The target is a bacterial protein adenylyltransferase, or possibly a single domain of one, and the binder is an antibody Fv.

Target sequence: MRYIDQLIADFKKILKDNKKILAEKLAEILDNVNYLHPFREGNGRTQREFLRLLALEKGLTLNLNPPDNESVYERYMKGTIESDVKTLTELIFELINRNEK

Starting design: VH: EVQLVESGGGLVQPGGSLRLSCATSGFTFSEYSMSWVRQPPGKALEWLGFIYNKKDGDTTEYSASVKGRFSISRDNSQSILYLQMNTLRAEDSATYYCARYDSDLHPFDYWGQGTSVTVSS VL: DIVMTQSPSSLAVSAGEKVTMSCKSSQSLYAYLSKENLLAWYQQKPGQSPKLLIYWASTRDSGVPDRFTGSGSGTDFTLTINGVQAEDLAVYYCKQDYLPFTFGGGTKLELK

The predicted pose of the binder on its target:
Amino acid sequence: MRYIDQLIADFKKILKDNKKILAEKLAEILDNVNYLHPFREGNGRTQREFLRLLALEKGLTLNLNPPDNESVYERYMKGTIESDVKTLTELIFELINRNEK
Amino acid sequence: EVQLVESGGGLVQPGGSLRLSCATSGFTFSEYSMSWVRQPPGKALEWLGFIYNKKDGDTTEYSASVKGRFSISRDNSQSILYLQMNTLRAEDSATYYCARYDSDLHPFDYWGQGTSVTVSS
Amino acid sequence: DIVMTQSPSSLAVSAGEKVTMSCKSSQSLYAYLSKENLLAWYQQKPGQSPKLLIYWASTRDSGVPDRFTGSGSGTDFTLTINGVQAEDLAVYYCKQDYLPFTFGGGTKLELK
């Protein structure tokens, strides 16, 4: 878990308005958390809540399972299962850049 | 056309307080995060603190060296940045600069000419 | 805090010579998905305020002459001046762009 702790520490160093860099770090954190506690073991809700709270520290709203857009959840699931950090970054950036709540 | 002009520097006794101003023009002030940086005579630049733009709530970040003693605020309607300095010490003697932060490129892209603060008995 | 170490602290060269100076960070400044190094160089001429010279480690700010070149990535960065001119007499600072912002100690350029 020390690598994850460093990723979280690095996230805290990113300015709130650097949304591209924030999305990149959030995706990296999500991918590493899922590697340690794979999504298929029922950890998805806890992982999403953890990411939501990190984003909130930077004033960002991040919902990876919005009830009105199932394609968001499907992209999140696919990116997580495939360890596709680039796709996760693009998704997270779209969500936080739109100021979704 | 971007201009930053610091004022309010001077001589102050240890333990005293001083408020610096940075008057800005040539850009939409409320859209930019701003910073204070100081430079003691003959020494390197030292970052002091940062205030986010209006969209990010005008919230602040401080270096450990001044946290709790210095306070950054802004008046978006008058386009003025402030630095309130309390409990001043001799080591706070420096030239104080305001700087504009470019959130897309990440550097401090414009700097004022500075105002001098001397803390001495 | 990310520590920025500049070397040398000063150097003297003749006009027209090539100058290199070093800036090293205690941790990587590279954002690999964005492909950006959060590193800037500033020039401070005697009696003047700092002026932005280079951002993203290697991109010159508008109006900066071609003789200034920034290079490096990760933790090791270099500012090069190809054909130093009298007006380049200054102290050069690097700064990393994460919180808390930190500057290097500066490299003072003197002309013989």

The site spans a loop, I14 to N18, the helical stretches on either side, and a later helix carrying K86, T89, E90 and F93. It mixes hydrophobic side chains with many charged ones. Binder residues carry H: or L: for the heavy or light chain, while target residues have no prefix. Numbering runs sequentially along each chain and follows no antibody scheme.

Every structure and outcome here comes from computation, and no affinity has been measured. Each trial makes one change to the working design, the best so far, and is compared with it.

What does H:Y52F, in CDR-H2, do to the starting design?

Result: Predicted binding is much weaker. The tyrosine lies against L15, K16 and D17 and hydrogen-bonds to the backbone of K16. Phenylalanine keeps the ring but lacks the hydroxyl, so the missing bond is a plausible cause, though the variant has no reliable pose to confirm it.

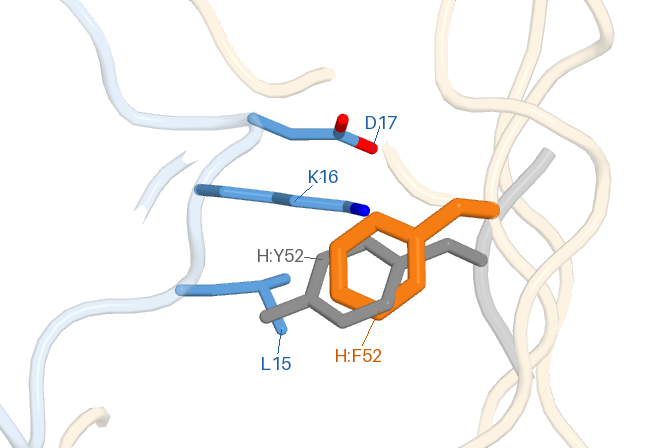
H:Y52F beside target L15, K16 and D17, with the old side chain in gray, the new one in orange and the target's residues in blue. The close-ups each come from a single predicted structure, whose polar contacts are dashed; the text counts only contacts that most of the models share.

How does H:H106S fare in CDR-H3?

Result: The calculation strongly disfavors it. The histidine only grazes N18 and I21, and the serine variant cannot be placed with confidence. Such light contact does not explain so large a loss, although the ring may help shape its loop.

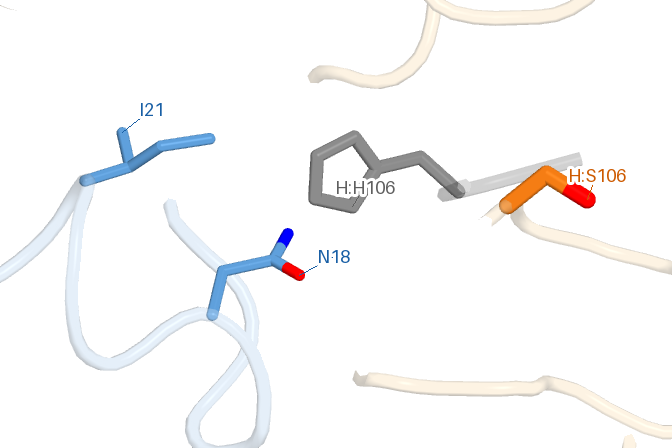
H:H106S with target N18 and I21.

What happens when L:A31S adds a hydroxyl to CDR-L1?

Result: Predicted affinity is lower, so the starting design stays. The alanine just brushes E24. With serine the model finds no dependable pose, which leaves the cause unclear.

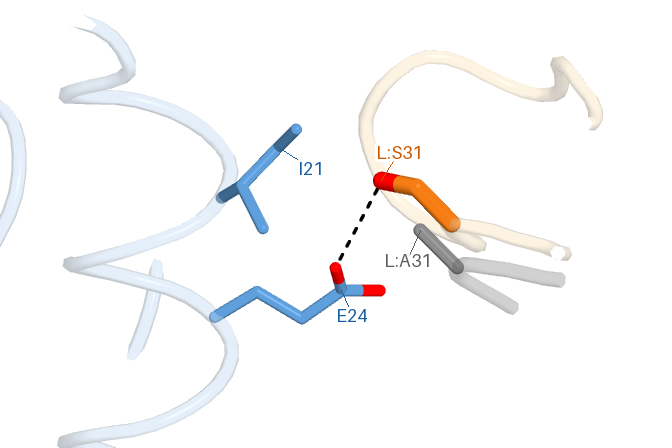
L:A31S with target I21 and E24.

What comes of L:P100L in CDR-L3?

Result: Predicted binding is much stronger, and this becomes the working design. The proline has no lasting contact with the target, whereas the leucine rests against K13 and forms a backbone-to-backbone hydrogen bond with it. Proline has no backbone NH and restricts a loop's shape, so replacing it may free the main chain to pair with the target.

The interface also shifts elsewhere. L:D1, in the framework, gains a salt bridge to K13, while L:Y32 gains packing on K86 and a hydrogen bond to E90. Hydrogen bonds from H:Y101 to N18 and from L:Q27 to K13 disappear, as does the packing of L:L33 on E24. The benefit may reflect this whole rearrangement.

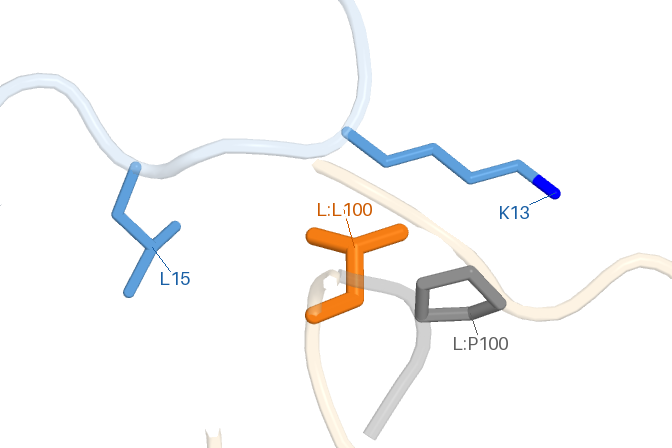
L:P100L with target K13 and L15, the old binder overlaid on the new pose.

What is the effect of a larger side chain in CDR-L1, with L:L38W?

Result: Predicted affinity is about the same, and leucine stays. Tryptophan keeps the leucine's contact with I21 and also reaches N18, while L:Y32 switches its hydrogen bond from E90 to T89. There seems to be room for the ring, but no reward for filling it.

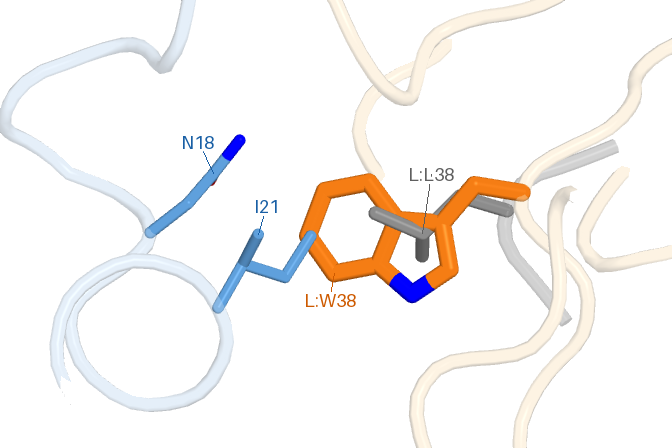
L:L38W with target N18 and I21.

How does the calculation treat L:L33N, in the same loop?

Result: The change is heavily disfavored. Leucine sits against K20, T89 and F93, bridging separate helices, while asparagine retains only K20. The two side chains are similar in size, which suggests that this patch needs a hydrophobic partner and is poorly served by a polar amide.

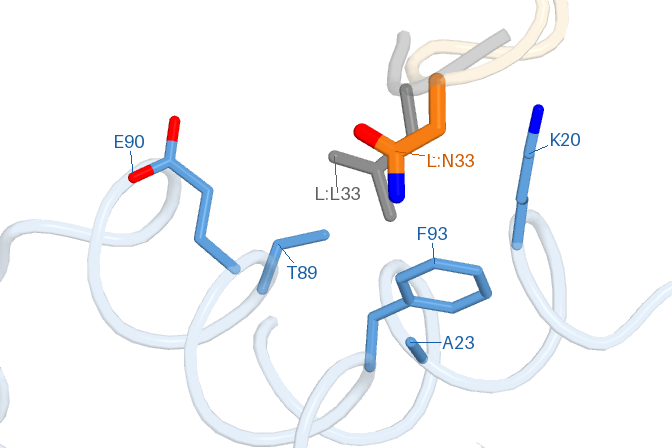
L:L33N with target K20, A23, T89, E90 and F93.

Next door, what follows from L:Y32F?

Result: Predicted binding is essentially unchanged, and tyrosine stays. Phenylalanine loses the hydrogen bond to E90, but keeps the backbone bond to E24 and the packing on E24 and K86, and adds contact with T89. The ring and main chain appear sufficient here.

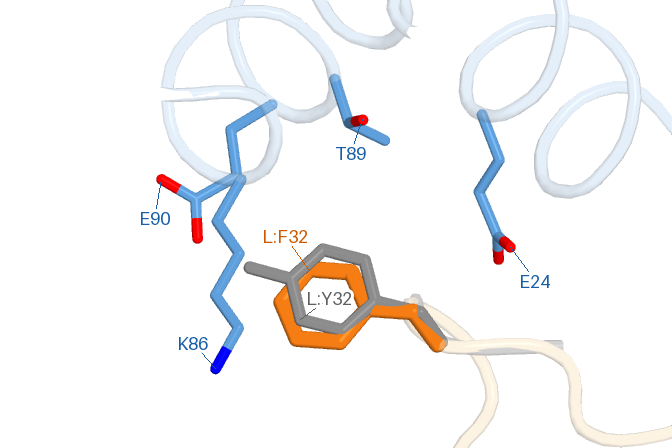
L:Y32F with target E24, K86, T89 and E90.

Back in CDR-H3, what does H:Y101N do?

Result: It lowers predicted affinity. Tyrosine lies against L15, whereas the shorter asparagine has no consistent target contact. L:Y98 picks up a hydrogen bond to E24, but this apparently cannot make up for the lost cover over the hydrophobic leucine.

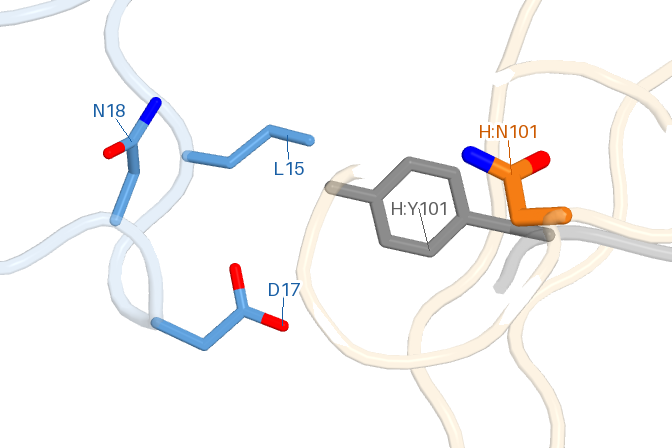
H:Y101N with target L15, D17 and N18.

How does H:Y52V, a small branched residue in CDR-H2, compare?

Result: Predicted binding is far weaker. Valine gives up the tyrosine's packing on L15 and K16 and its bond to the K16 backbone. New contacts from H:S33 to D17, H:Y101 to N18 and L:L100 to L15 do not compensate. Both valine and phenylalanine lack the hydroxyl, pointing to a need for a hydrogen-bonding group at tyrosine's reach.

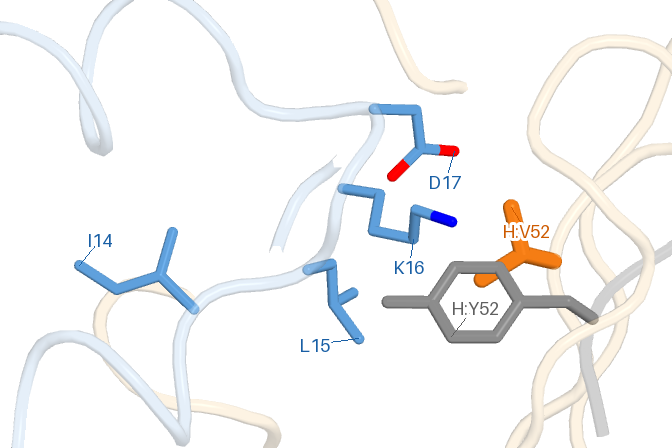
H:Y52V with target I14, L15, K16 and D17.

What about H:T59N, further along CDR-H2?

Result: The calculation shows no real preference, so threonine remains. It hydrogen-bonds to K16 in the starting design but only skims that residue in the working design, and asparagine does likewise. Exchanging small polar groups at this margin seems to matter little.

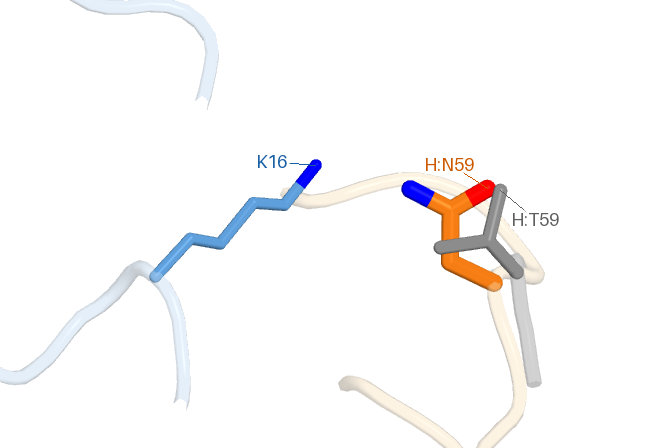
H:T59N with target K16.

What does L:A31S do with L:P100L now in place?

Result: Predicted affinity is higher, and the serine joins the working design. Alanine here rests on I21, while serine hydrogen-bonds to E24, whose carboxylate is a natural partner for a hydroxyl. L:L33 also regains its packing on E24. The same change is disfavored in the starting design, so L:P100L probably positions this loop where the hydroxyl is useful.

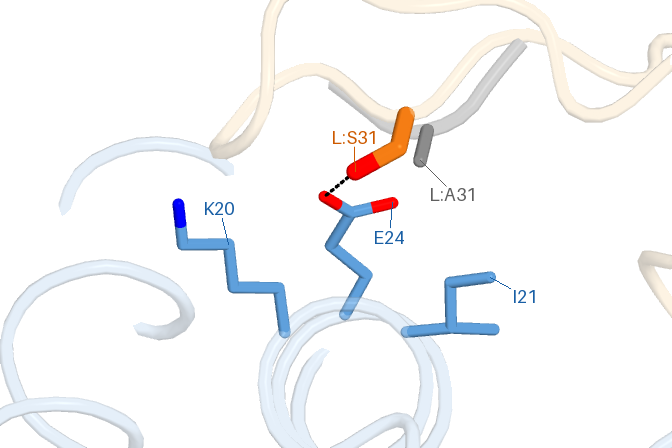
L:A31S with target K20, I21 and E24.

What happens when H:D56H removes a negative charge from CDR-H2?

Result: Predicted binding holds roughly level, and aspartate is kept. It sits near the like-charged D17, whereas histidine hydrogen-bonds to D17 and leans on K16. The chemistry looks better matched, but the contacts do not explain why no gain follows.

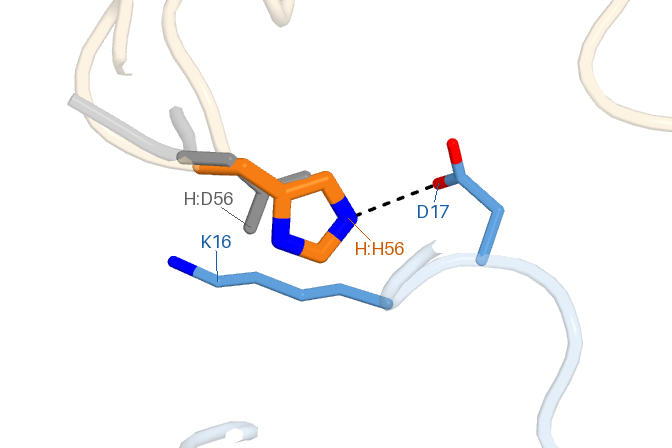
H:D56H with target K16 and D17.

How does L:Y32F fare alongside the new serine?

Result: The calculation is again indifferent, and tyrosine stays. Phenylalanine loses both the packing and the hydrogen bond with E90 while preserving the K86 contact and the backbone bond to E24. The link to E90 looks dispensable in both settings.

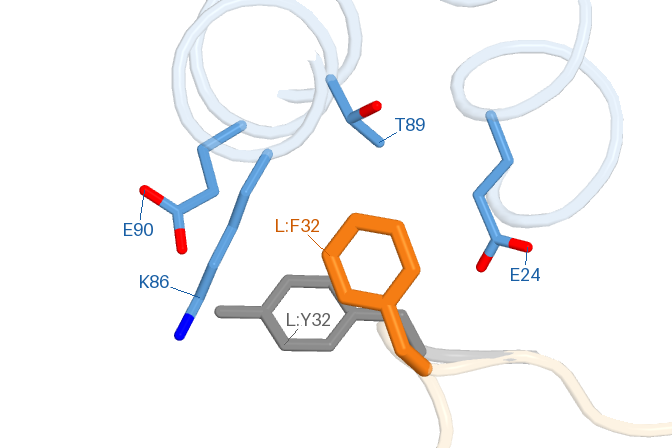
L:Y32F with target E24, K86, T89 and E90.

What does an aromatic residue do in CDR-H2, with H:D58Y?

Result: Predicted affinity hardly moves, and the change is not adopted. Neither aspartate nor tyrosine makes a sustained contact with the target, which probably explains why such different side chains perform alike.

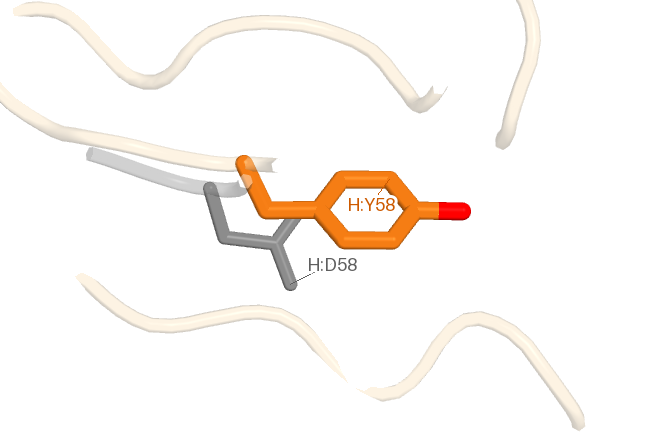
H:D58Y, with no target residue near enough to be drawn.

How does L:L38F compare in CDR-L1?

Result: It is neither favored nor disfavored, so leucine stays. Both side chains rest on I21. Together with the tryptophan trial, this suggests that several sizeable hydrophobic residues serve equally well.

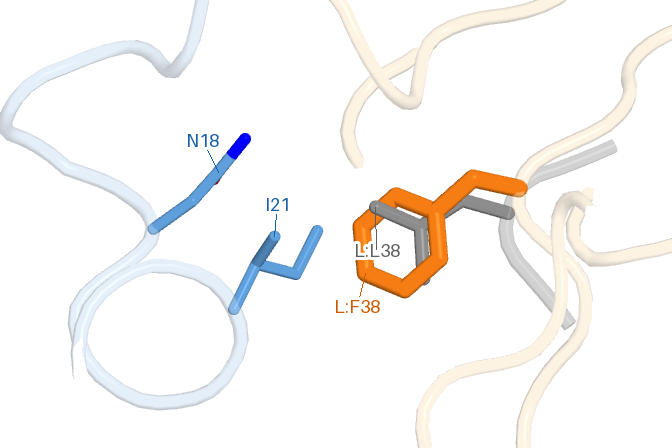
L:L38F with target N18 and I21.

What comes of L:L100Y in CDR-L3?

Result: Predicted binding is about as strong as before, and leucine is retained. Tyrosine preserves the backbone bond and packing with K13 and extends to L15. Elsewhere, H:Y52 gains contact with D17, and both H:T59 and the backbone of H:D56 hydrogen-bond to K16, all without a net benefit. That leucine and tyrosine perform alike supports the idea that the earlier gain comes mainly from replacing proline.

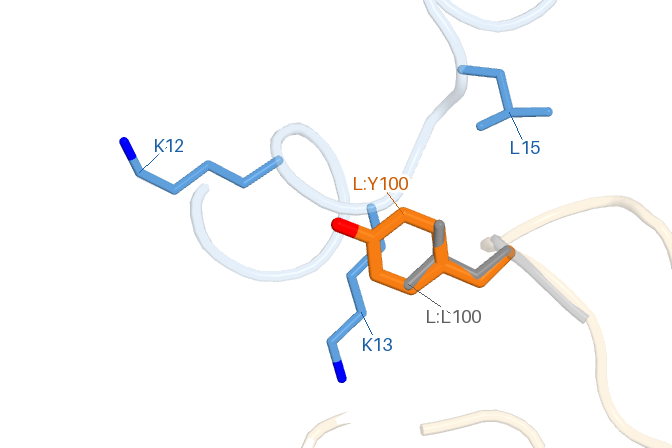
L:L100Y with target K12, K13 and L15.

The best design overall carries L:P100L and L:A31S. Its interface is modelled with confidence, and its predicted binding is much stronger than that of the starting design.

Final design: VH: EVQLVESGGGLVQPGGSLRLSCATSGFTFSEYSMSWVRQPPGKALEWLGFIYNKKDGDTTEYSASVKGRFSISRDNSQSILYLQMNTLRAEDSATYYCARYDSDLHPFDYWGQGTSVTVSS VL: DIVMTQSPSSLAVSAGEKVTMSCKSSQSLYSYLSKENLLAWYQQKPGQSPKLLIYWASTRDSGVPDRFTGSGSGTDFTLTINGVQAEDLAVYYCKQDYLLFTFGGGTKLELK

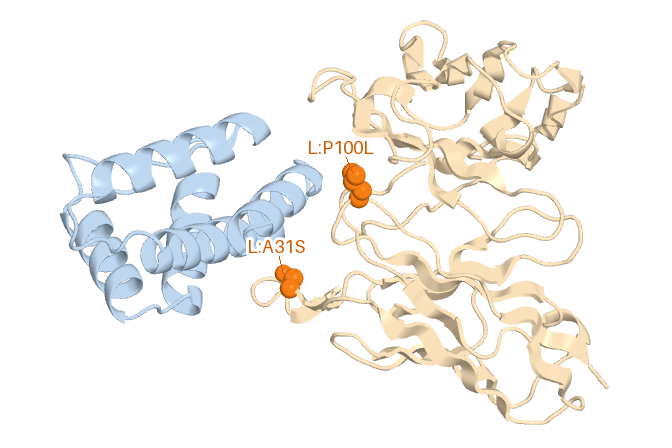
The whole final complex, with the target in pale blue, the binder in pale orange and the side chains that differ from the start as orange spheres.

So what does this target want from a binder? Around its loop, the predictions favor aromatic cover for L15, supplied by H:F50, H:Y52, H:Y101 and L:F101. H:Y52 is best left as tyrosine, able to bond to the K16 backbone, and H:H106 as histidine, which packs on and hydrogen-bonds to N18 in the final model. At K13, they favor a non-proline residue at L:100 that can pair backbone to backbone, with the acidic L:D1 nearby.

On the helices, the predictions favor a hydrophobic side chain at L:33 against K20, T89 and F93, and serine at L:31 facing E24, the latter only once the proline at L:100 has been replaced. Either tyrosine or phenylalanine serves at L:32, and leucine or an aromatic at L:38. They argue against phenylalanine or valine at H:52, asparagine at L:33 or H:101, and serine at H:106. The changes tried at H:56, H:58 and H:59 make little predicted difference, and added contacts alone are no promise of stronger predicted binding.